Biochemist: The site on this Smr domain-containing protein from a Planctomycetota bacterium mixes charged side chains with exposed aromatic rings. How does an antibody Fv satisfy the charges while covering the greasy surfaces?

The target sequence is: MARGKQDRPWEAQLRVDLHGKNRETAIWATKQAVFDARRRGFTRLEVIVGRGLGTQDGKAILKPVVEKWLHGPEARAAGVRDAQPGPGGGTFRVSVTPPERTVGGS

The starting Fv is: VH: QVQLQESGPGLVKPSETLSLTCTVSGGSLSGYDWSWIRQPPGKGLEWIGYIYNSEITKYNPSLKSRVTISVDTAKNQFSLNLNSVTAADTAVYYCARLDYDNNPDKPSRFNYDVWGQGTPVTVSS VL: DIVMTQSPLSLPVTPGEPASMSCRSSQSLLEFVGFNFLDWYLQKPGQSPQLLIYLASNRASGVSDRFSGSGSGTNFTLKISRVEAEDVGVYYCMQSLQLPYTFGPGTKVDIK

Modelled complex:
């Protein structure tokens, strides 16, 4: 008997996989995923960037580029409330604010 | 191919609950937003709400306290319950699939690609 | 809610001639990713709606190139370059920018 309230583990409602993409595509796809989460009313987005363990010659590691955007002013304006590394270090767990339209509702 | 078919009573008394079922054939429920959309006589379309992944529901605020959408995975069906109906709820009710495909190289696909035939519901004494 | 309006509500047409109809939204449908989240559906008599145009200007698969969509922000237009008899029905615009998704009241296209 669990005494305390059973908190639900964090589970993504939407995922975007950026493996193998260049920096411009990864940023664009992250923007689109944030917007898609918002218009579907989803608040939990997982962005999969990979850990960078096999960095190819000349290829950018996506994690720092995507992280910079997620914490920047454009992401905040788009409705990103928070972005934290996921388990294992190859993902970001992104909290997205749903569209603001409710009066007297939740 | 995927086909949707609404079923349920065509006549419901005021103050009672309207219950409809959409049977999905030729495809799985997973991965799509499964929606109810209605059309009052001689009027336009009104989005009611959807269910995604058997658990996530979003409802039109105009109906929010009266509507429930649910899934029966074993029967490959999703359902609409609308409580406390009035004559204003008389409409043709459609179930529809919102197709979503996120490809990081191009704009997401996001449209109602499959519709049921619609089922007329009259709310009358 | 985003309110969608359409004009005209009734559009009598002559086969072979062009037709045009408008859709307006109460707020901009252009988002920071550069797209207008405005779709057009056609509901032919006795049928369910079918997608014609998505993202303001893209024809859905199988839709004749006689149909074209244009516009941005709050004002959108659907054009039919040469009307055919099978084009009769009610044309709805819908915004997919935010919940609840909302439709316009429709433009009913009929042969004169």
């Amino acid at each position: 008997m669990a005494r305390g309230k059973q908190d639900r583990p964090w589970e993504a409602q939407l995922r975007v996989d950026l493996h193998g993409k260049n920096r411009e595509t990864a940023i664009w796809a992250t923007k689109q995923a944030v917007f898609d989460a918002r218009r579907r009313g989803f608040t939990r987005l997982e962005v999969i960037v990979g850990r960078g363990l096999g960095t190819q010659d000349g290829k950018a590691i996506l994690k720092p580029v995507v992280e910079k955007w997620l914490h920047g002013p454009e992401a905040r304006a788009a409705g990103v409330r928070d972005a934290q590394p996921g388990p294992g270090g190859g993902t970001f767990r992104v909290s997205v604010t749903p569209p603001e339209r409710t009066v007297g509702g939740s | 191919q995927v086909q949707l078919q609404e079923s349920g009573p065509g006549l419901v008394k005021p103050s009672e609950t309207l219950s409809l079922t959409c049977t999905v054939s030729g495809g799985s429920l997973s991965g799509y937003d499964w929606s109810w959309i209605r059309q009052p006589p001689g009027k336009g379309l009104e989005w009611i709400g959807y269910i995604y992944n058997s658990e996530i529901t979003k409802y039109n605020p105009s109906l929010k306290s009266r509507v429930t959408i649910s899934v029966d995975t074993a029967k490959n069906q999703f359902s609409l319950n609308l409580n406390s109906v009035t004559a204003a709820d008389t409409a043709v009710y459609y179930c529809a699939r919102l197709d979503y495909d996120n490809n990081p190289d191009k704009p997401s696909r996001f449209n109602y690609d499959v519709w049921g035939q619609g089922t007329p519901v009259t709310v009358s004494s | 809610d985003i309110v969608m309006t359409q004009s005209p509500l009734s559009l009598p047409v002559t086969p072979g001639e062009p037709a045009s109809m408008s859709c307006r939204s109460s707020q901009s449908l252009l988002e920071f990713v550069g797209f207008n989240f405005l779709d057009w559906y056609l509901q032919k008599p006795g049928q369910s709606p079918q997608l014609l145009i998505y993202l303001a200007s893209n024809r859905a698969s199988g839709v004749s190139d006689r149909f074209s969509g244009s516009g941005s922000g709050t004002n959108f237009t659907l054009k039919i370059s040469r009307v055919e008899a099978e084009d009769v029905g009610v044309y709805y615009c819908m915004q997919s920018l935010q919940l609840p998704y909302t439709f316009g009241p429709g433009t009913k296209v009929d042969i004169k």

Structural biologist: Every structure and effect here comes from prediction, not measurement. Numbering runs sequentially along each chain, without an antibody scheme. The Fv starts against the target's helical residues W28, K31, Q32, F35, D36, R39 and R40, and neighbouring G41 and F42. Each trial is compared with the reference, the best design so far.

Biochemist: Light-chain L99, in CDR-L3, rests against target R40. Does L99I tend to improve or spoil binding?

Structural biologist: It is predicted to spoil it. Isoleucine keeps R40 and adds contact with target G41 and a backbone hydrogen bond to R39, but heavy-chain E55 loses its salt bridge to target R8. The local contacts don't explain the decline.

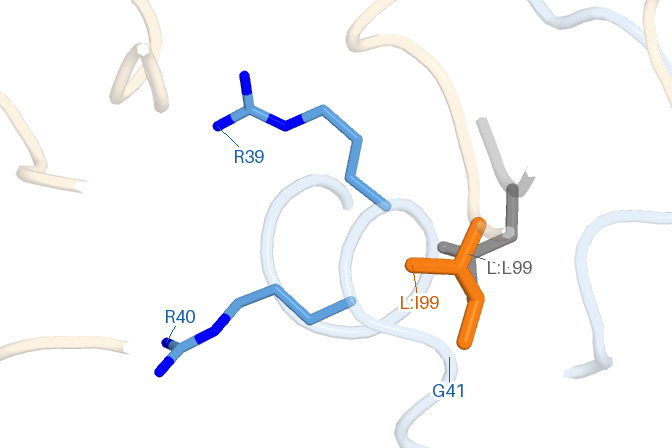
Light-chain L99I beside target R39, R40 and G41, with the old side chain gray, the new one orange and target residues blue. In every panel, a dashed line is a polar contact in that particular model; the text goes by what most predictions agree on, which may be fewer bonds.

Biochemist: Light-chain Y101, also in CDR-L3, hydrogen-bonds to the backbone of target R39. Is Y101R bad news?

Structural biologist: Yes, predicted binding suffers badly, and no reliable complex emerges. A positive charge beside target R39 and R40 is probably repelled.

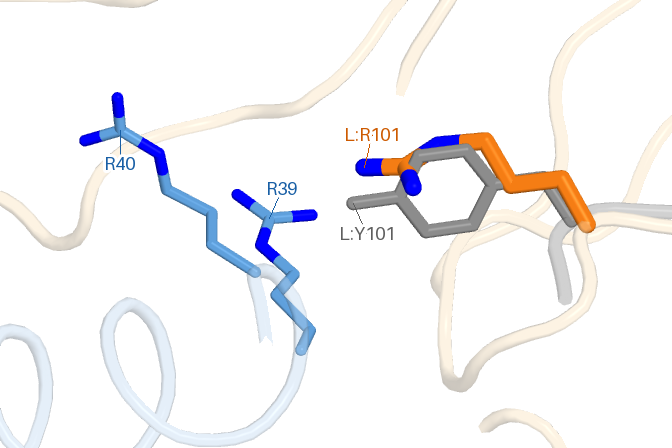
Light-chain Y101R laid onto the earlier design's pose, with target R39 and R40.

Biochemist: Heavy-chain F110, in CDR-H3, lies against those same arginines. Does F110W show enhanced affinity?

Structural biologist: No, predicted affinity is greatly diminished, and the Fv's placement becomes uncertain. Tryptophan is still aromatic, so its extra bulk may be the problem.

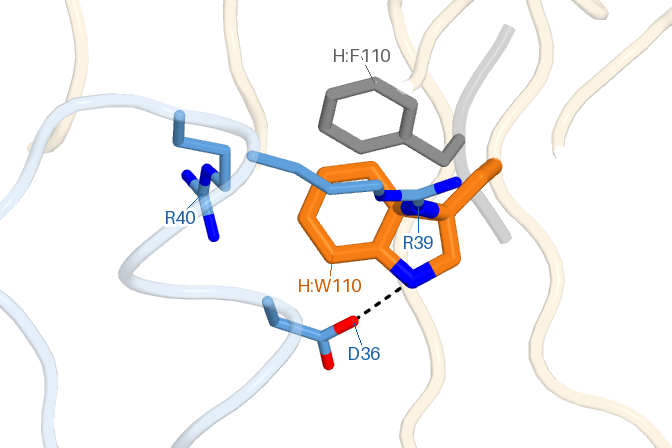
Heavy-chain F110W with target D36, R39 and R40.

Biochemist: Light-chain F37, in CDR-L1, contacts target F35 and R39. Is F37Y likely to gain or lose affinity?

Structural biologist: It is predicted to gain, and becomes the reference. Tyrosine touches the same two residues, while heavy-chain E55 loses its salt bridge to target R8. A hydroxyl may suit the polar surroundings of an arginine, but no new contact accounts for the gain.

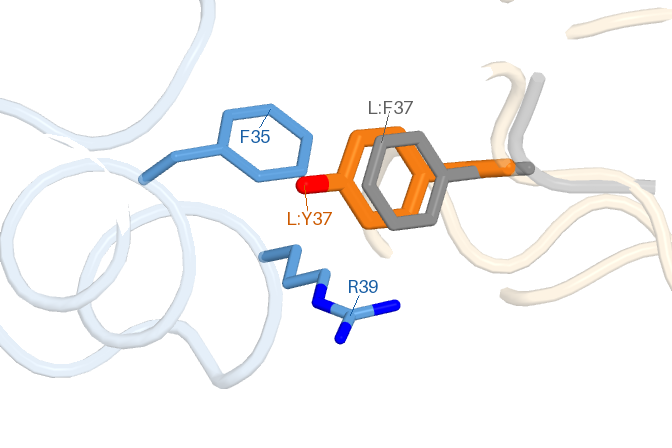
Light-chain F37Y with target F35 and R39.

Biochemist: Heavy-chain S108, in CDR-H3, touches target Q32, bonds to it through the backbone and hydrogen-bonds to D36. Is S108T good or bad news?

Structural biologist: Very bad news, by the prediction. Threonine hydrogen-bonds to both residues, but the backbone bonds to Q32 from this position and heavy-chain K106 disappear. The added methyl probably disturbs the loop's fit against the helix.

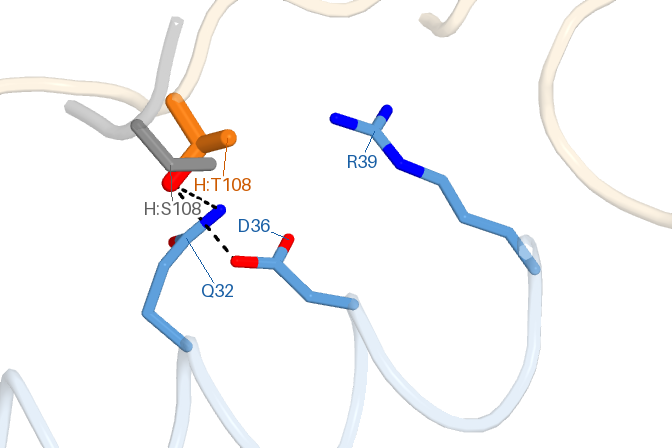
Heavy-chain S108T with target Q32, D36 and R39.

Biochemist: Does heavy-chain F110E, replacing the ring against target R39 and R40 with an acid, improve or spoil binding?

Structural biologist: It is expected to spoil it severely, leaving no trustworthy pose. Opposite charge apparently cannot replace the ring's packing, and target D36 nearby may repel glutamate.

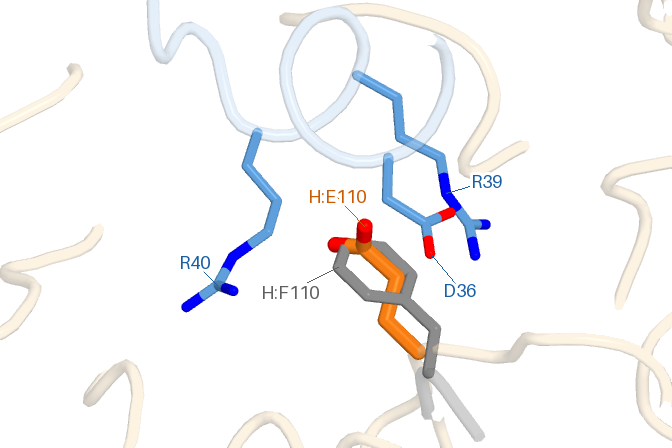
Heavy-chain F110E laid onto the earlier design's pose, with target D36, R39 and R40.

Biochemist: Light-chain Y37 now spans target F35 and R39. Is Y37M bad news?

Structural biologist: Yes, modelled binding falls sharply. Methionine keeps F35 but loses R39, and several CDR-H3 contacts go, including the salt bridge from heavy-chain D105 to target K21. A flexible chain seems a poor substitute for a ring that reaches both residues.

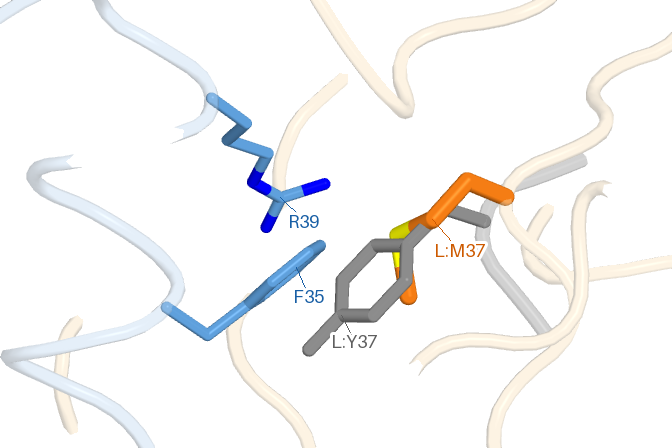
Light-chain Y37M with target F35 and R39.

Biochemist: That D105 both touches target K21 and pairs with its charge. Does heavy-chain D105E enhance affinity?

Structural biologist: No, computed affinity is diminished. Glutamate loses K21 and only grazes target T25 and W28. The extra methylene likely puts the same charge in a less useful place.

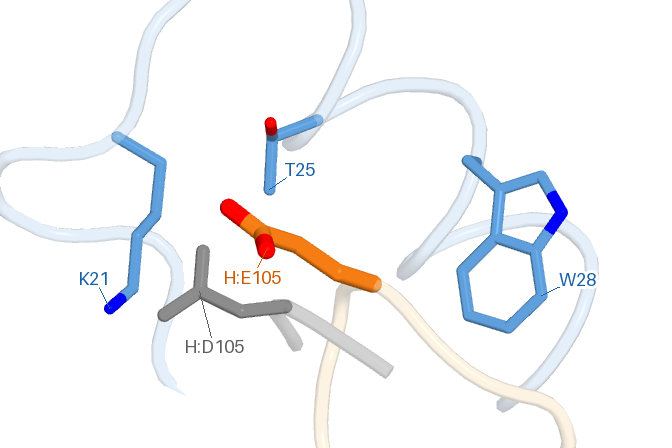
Heavy-chain D105E with target K21, T25 and W28.

Biochemist: Heavy-chain Y100, in CDR-H3, lies against target L14, D36 and R40 and hydrogen-bonds to D36. Would Y100N gain or lose affinity?

Structural biologist: It is predicted to lose a great deal. Asparagine retains only R40, and light-chain S96 loses its hydrogen bond to target R39, although light-chain Y37 gains one. The short amide presumably cannot reach L14 and D36 as tyrosine does.

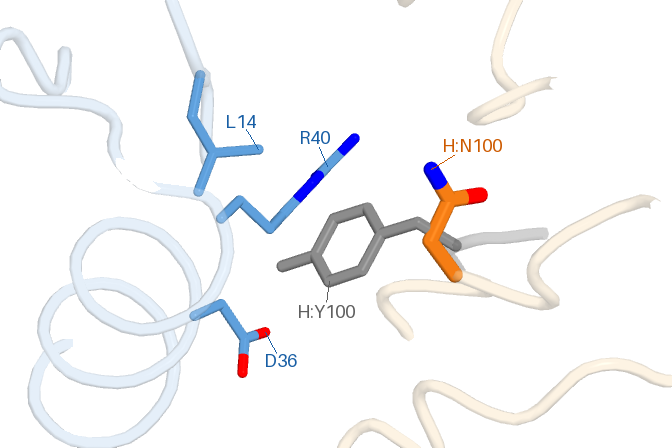
Heavy-chain Y100N with target L14, D36 and R40.

Biochemist: Light-chain Y37D puts an acid where the ring meets target F35 and R39. Is that good or bad news?

Structural biologist: Bad news in the prediction, though milder than methionine. Aspartate keeps F35 and forms a salt bridge with R39, while heavy-chain Y100 loses target L14. Engaging R39 by charge may partly make up for the missing ring.

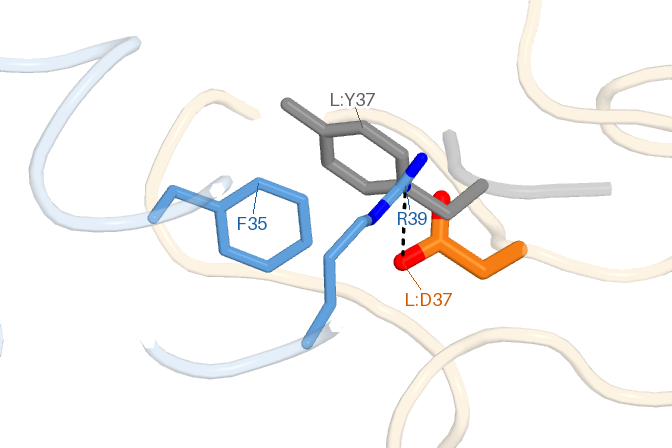
Light-chain Y37D with target F35 and R39.

Biochemist: Does heavy-chain F110R, at the position against target R39 and R40, tend to improve or spoil binding?

Structural biologist: It is predicted to spoil it badly, with no dependable docking. Charge repulsion is plausible, but the losses with glutamate and tryptophan suggest a broader need for phenylalanine's size and nonpolar face.

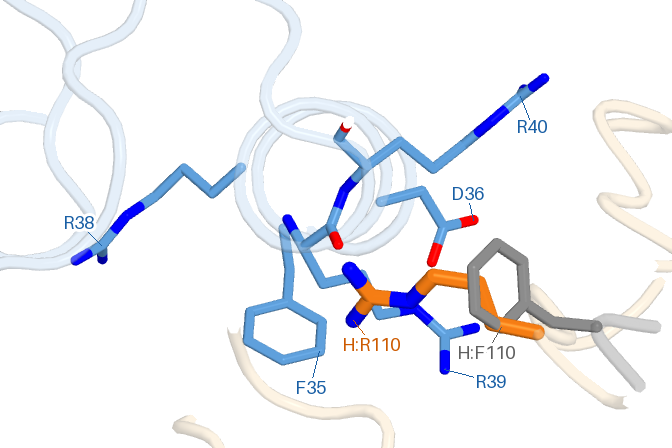
Heavy-chain F110R laid onto the earlier design's pose, with target F35, D36, R38, R39 and R40.

Biochemist: Heavy-chain I56, in CDR-H2, nestles against target Q13 and F42. Is I56Y bad news?

Structural biologist: Yes, predicted binding suffers greatly. Tyrosine keeps Q13 and hydrogen-bonds to target R44, but loses F42. Compact hydrophobic packing there seems worth more than the new polar bond.

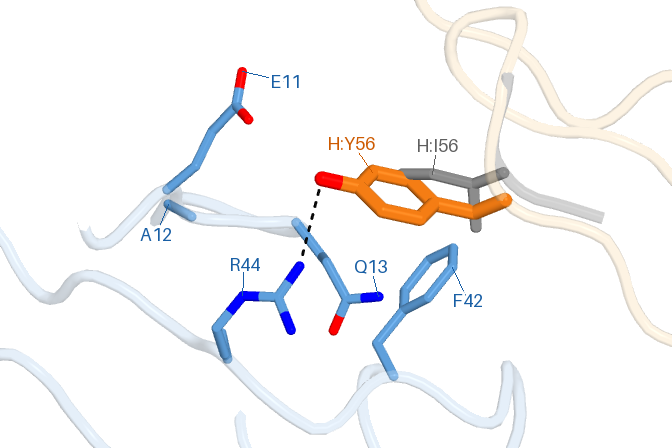
Heavy-chain I56Y with target E11, A12, Q13, F42 and R44.

Biochemist: In the current reference, light-chain L99 only brushes target R39, R40, G41 and R101. Does L99S enhance affinity?

Structural biologist: No, expected affinity is greatly diminished, and the complex cannot be placed reliably. Such light contacts don't explain that. Since isoleucine also fares worse, leucine's particular shape may support the loop or its neighbours.

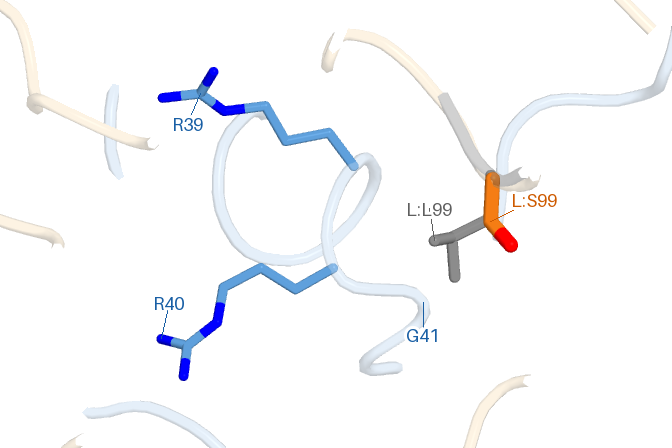
Light-chain L99S laid onto the earlier design's pose, with target R39, R40 and G41.

Biochemist: Light-chain V33, in CDR-L1, leans on target K31. Is V33G likely to gain or lose affinity?

Structural biologist: It is predicted to gain, and becomes the reference. Glycine just skims target W28. Heavy-chain N103 gains a backbone hydrogen bond to target Q32, and heavy-chain Y50 and P104 pick up target F42 and T25, respectively. Some contacts go, including the salt bridge from heavy-chain D105 to target K21. Removing the side chain may let the loops settle differently around the helix.

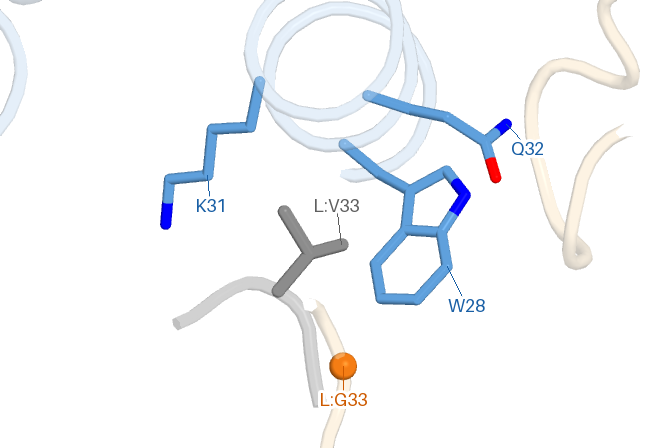
Light-chain V33G with target W28, K31 and Q32.

Biochemist: Which design is best overall?

Structural biologist: The one carrying light-chain F37Y and V33G. Its predicted binding is far better than the start's, though the modelled interface is only moderately certain.

Its sequence is: VH: QVQLQESGPGLVKPSETLSLTCTVSGGSLSGYDWSWIRQPPGKGLEWIGYIYNSEITKYNPSLKSRVTISVDTAKNQFSLNLNSVTAADTAVYYCARLDYDNNPDKPSRFNYDVWGQGTPVTVSS VL: DIVMTQSPLSLPVTPGEPASMSCRSSQSLLEFGGFNYLDWYLQKPGQSPQLLIYLASNRASGVSDRFSGSGSGTNFTLKISRVEAEDVGVYYCMQSLQLPYTFGPGTKVDIK

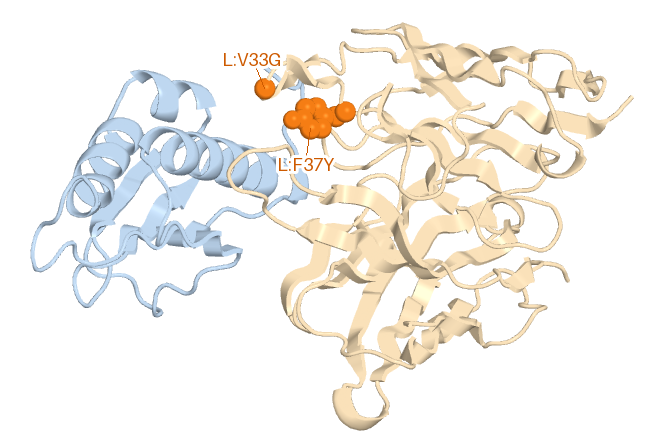
The whole final complex, with the target pale blue, the binder pale orange and side chains that differ from the start as orange spheres.

Biochemist: What does this target want from a binder?

Structural biologist: The predictions favor well-fitted aromatics around target F35, D36, R39 and R40: phenylalanine at heavy-chain 110, and tyrosine at heavy-chain 100 and light-chain 37 and 101. They favor a small serine at heavy-chain 108 for bonding to target Q32 and D36, isoleucine at heavy-chain 56 against target F42, leucine at light-chain 99 and glycine at light-chain 33. Aspartate is preferred to glutamate at heavy-chain 105, although its salt bridge is absent from the final model.

They argue against trading those rings for charges of either sign or for smaller side chains, and against extra bulk at heavy-chain 56, 108 or 110. Here, a new hydrogen bond or salt bridge is not expected to repay the loss of a close fit.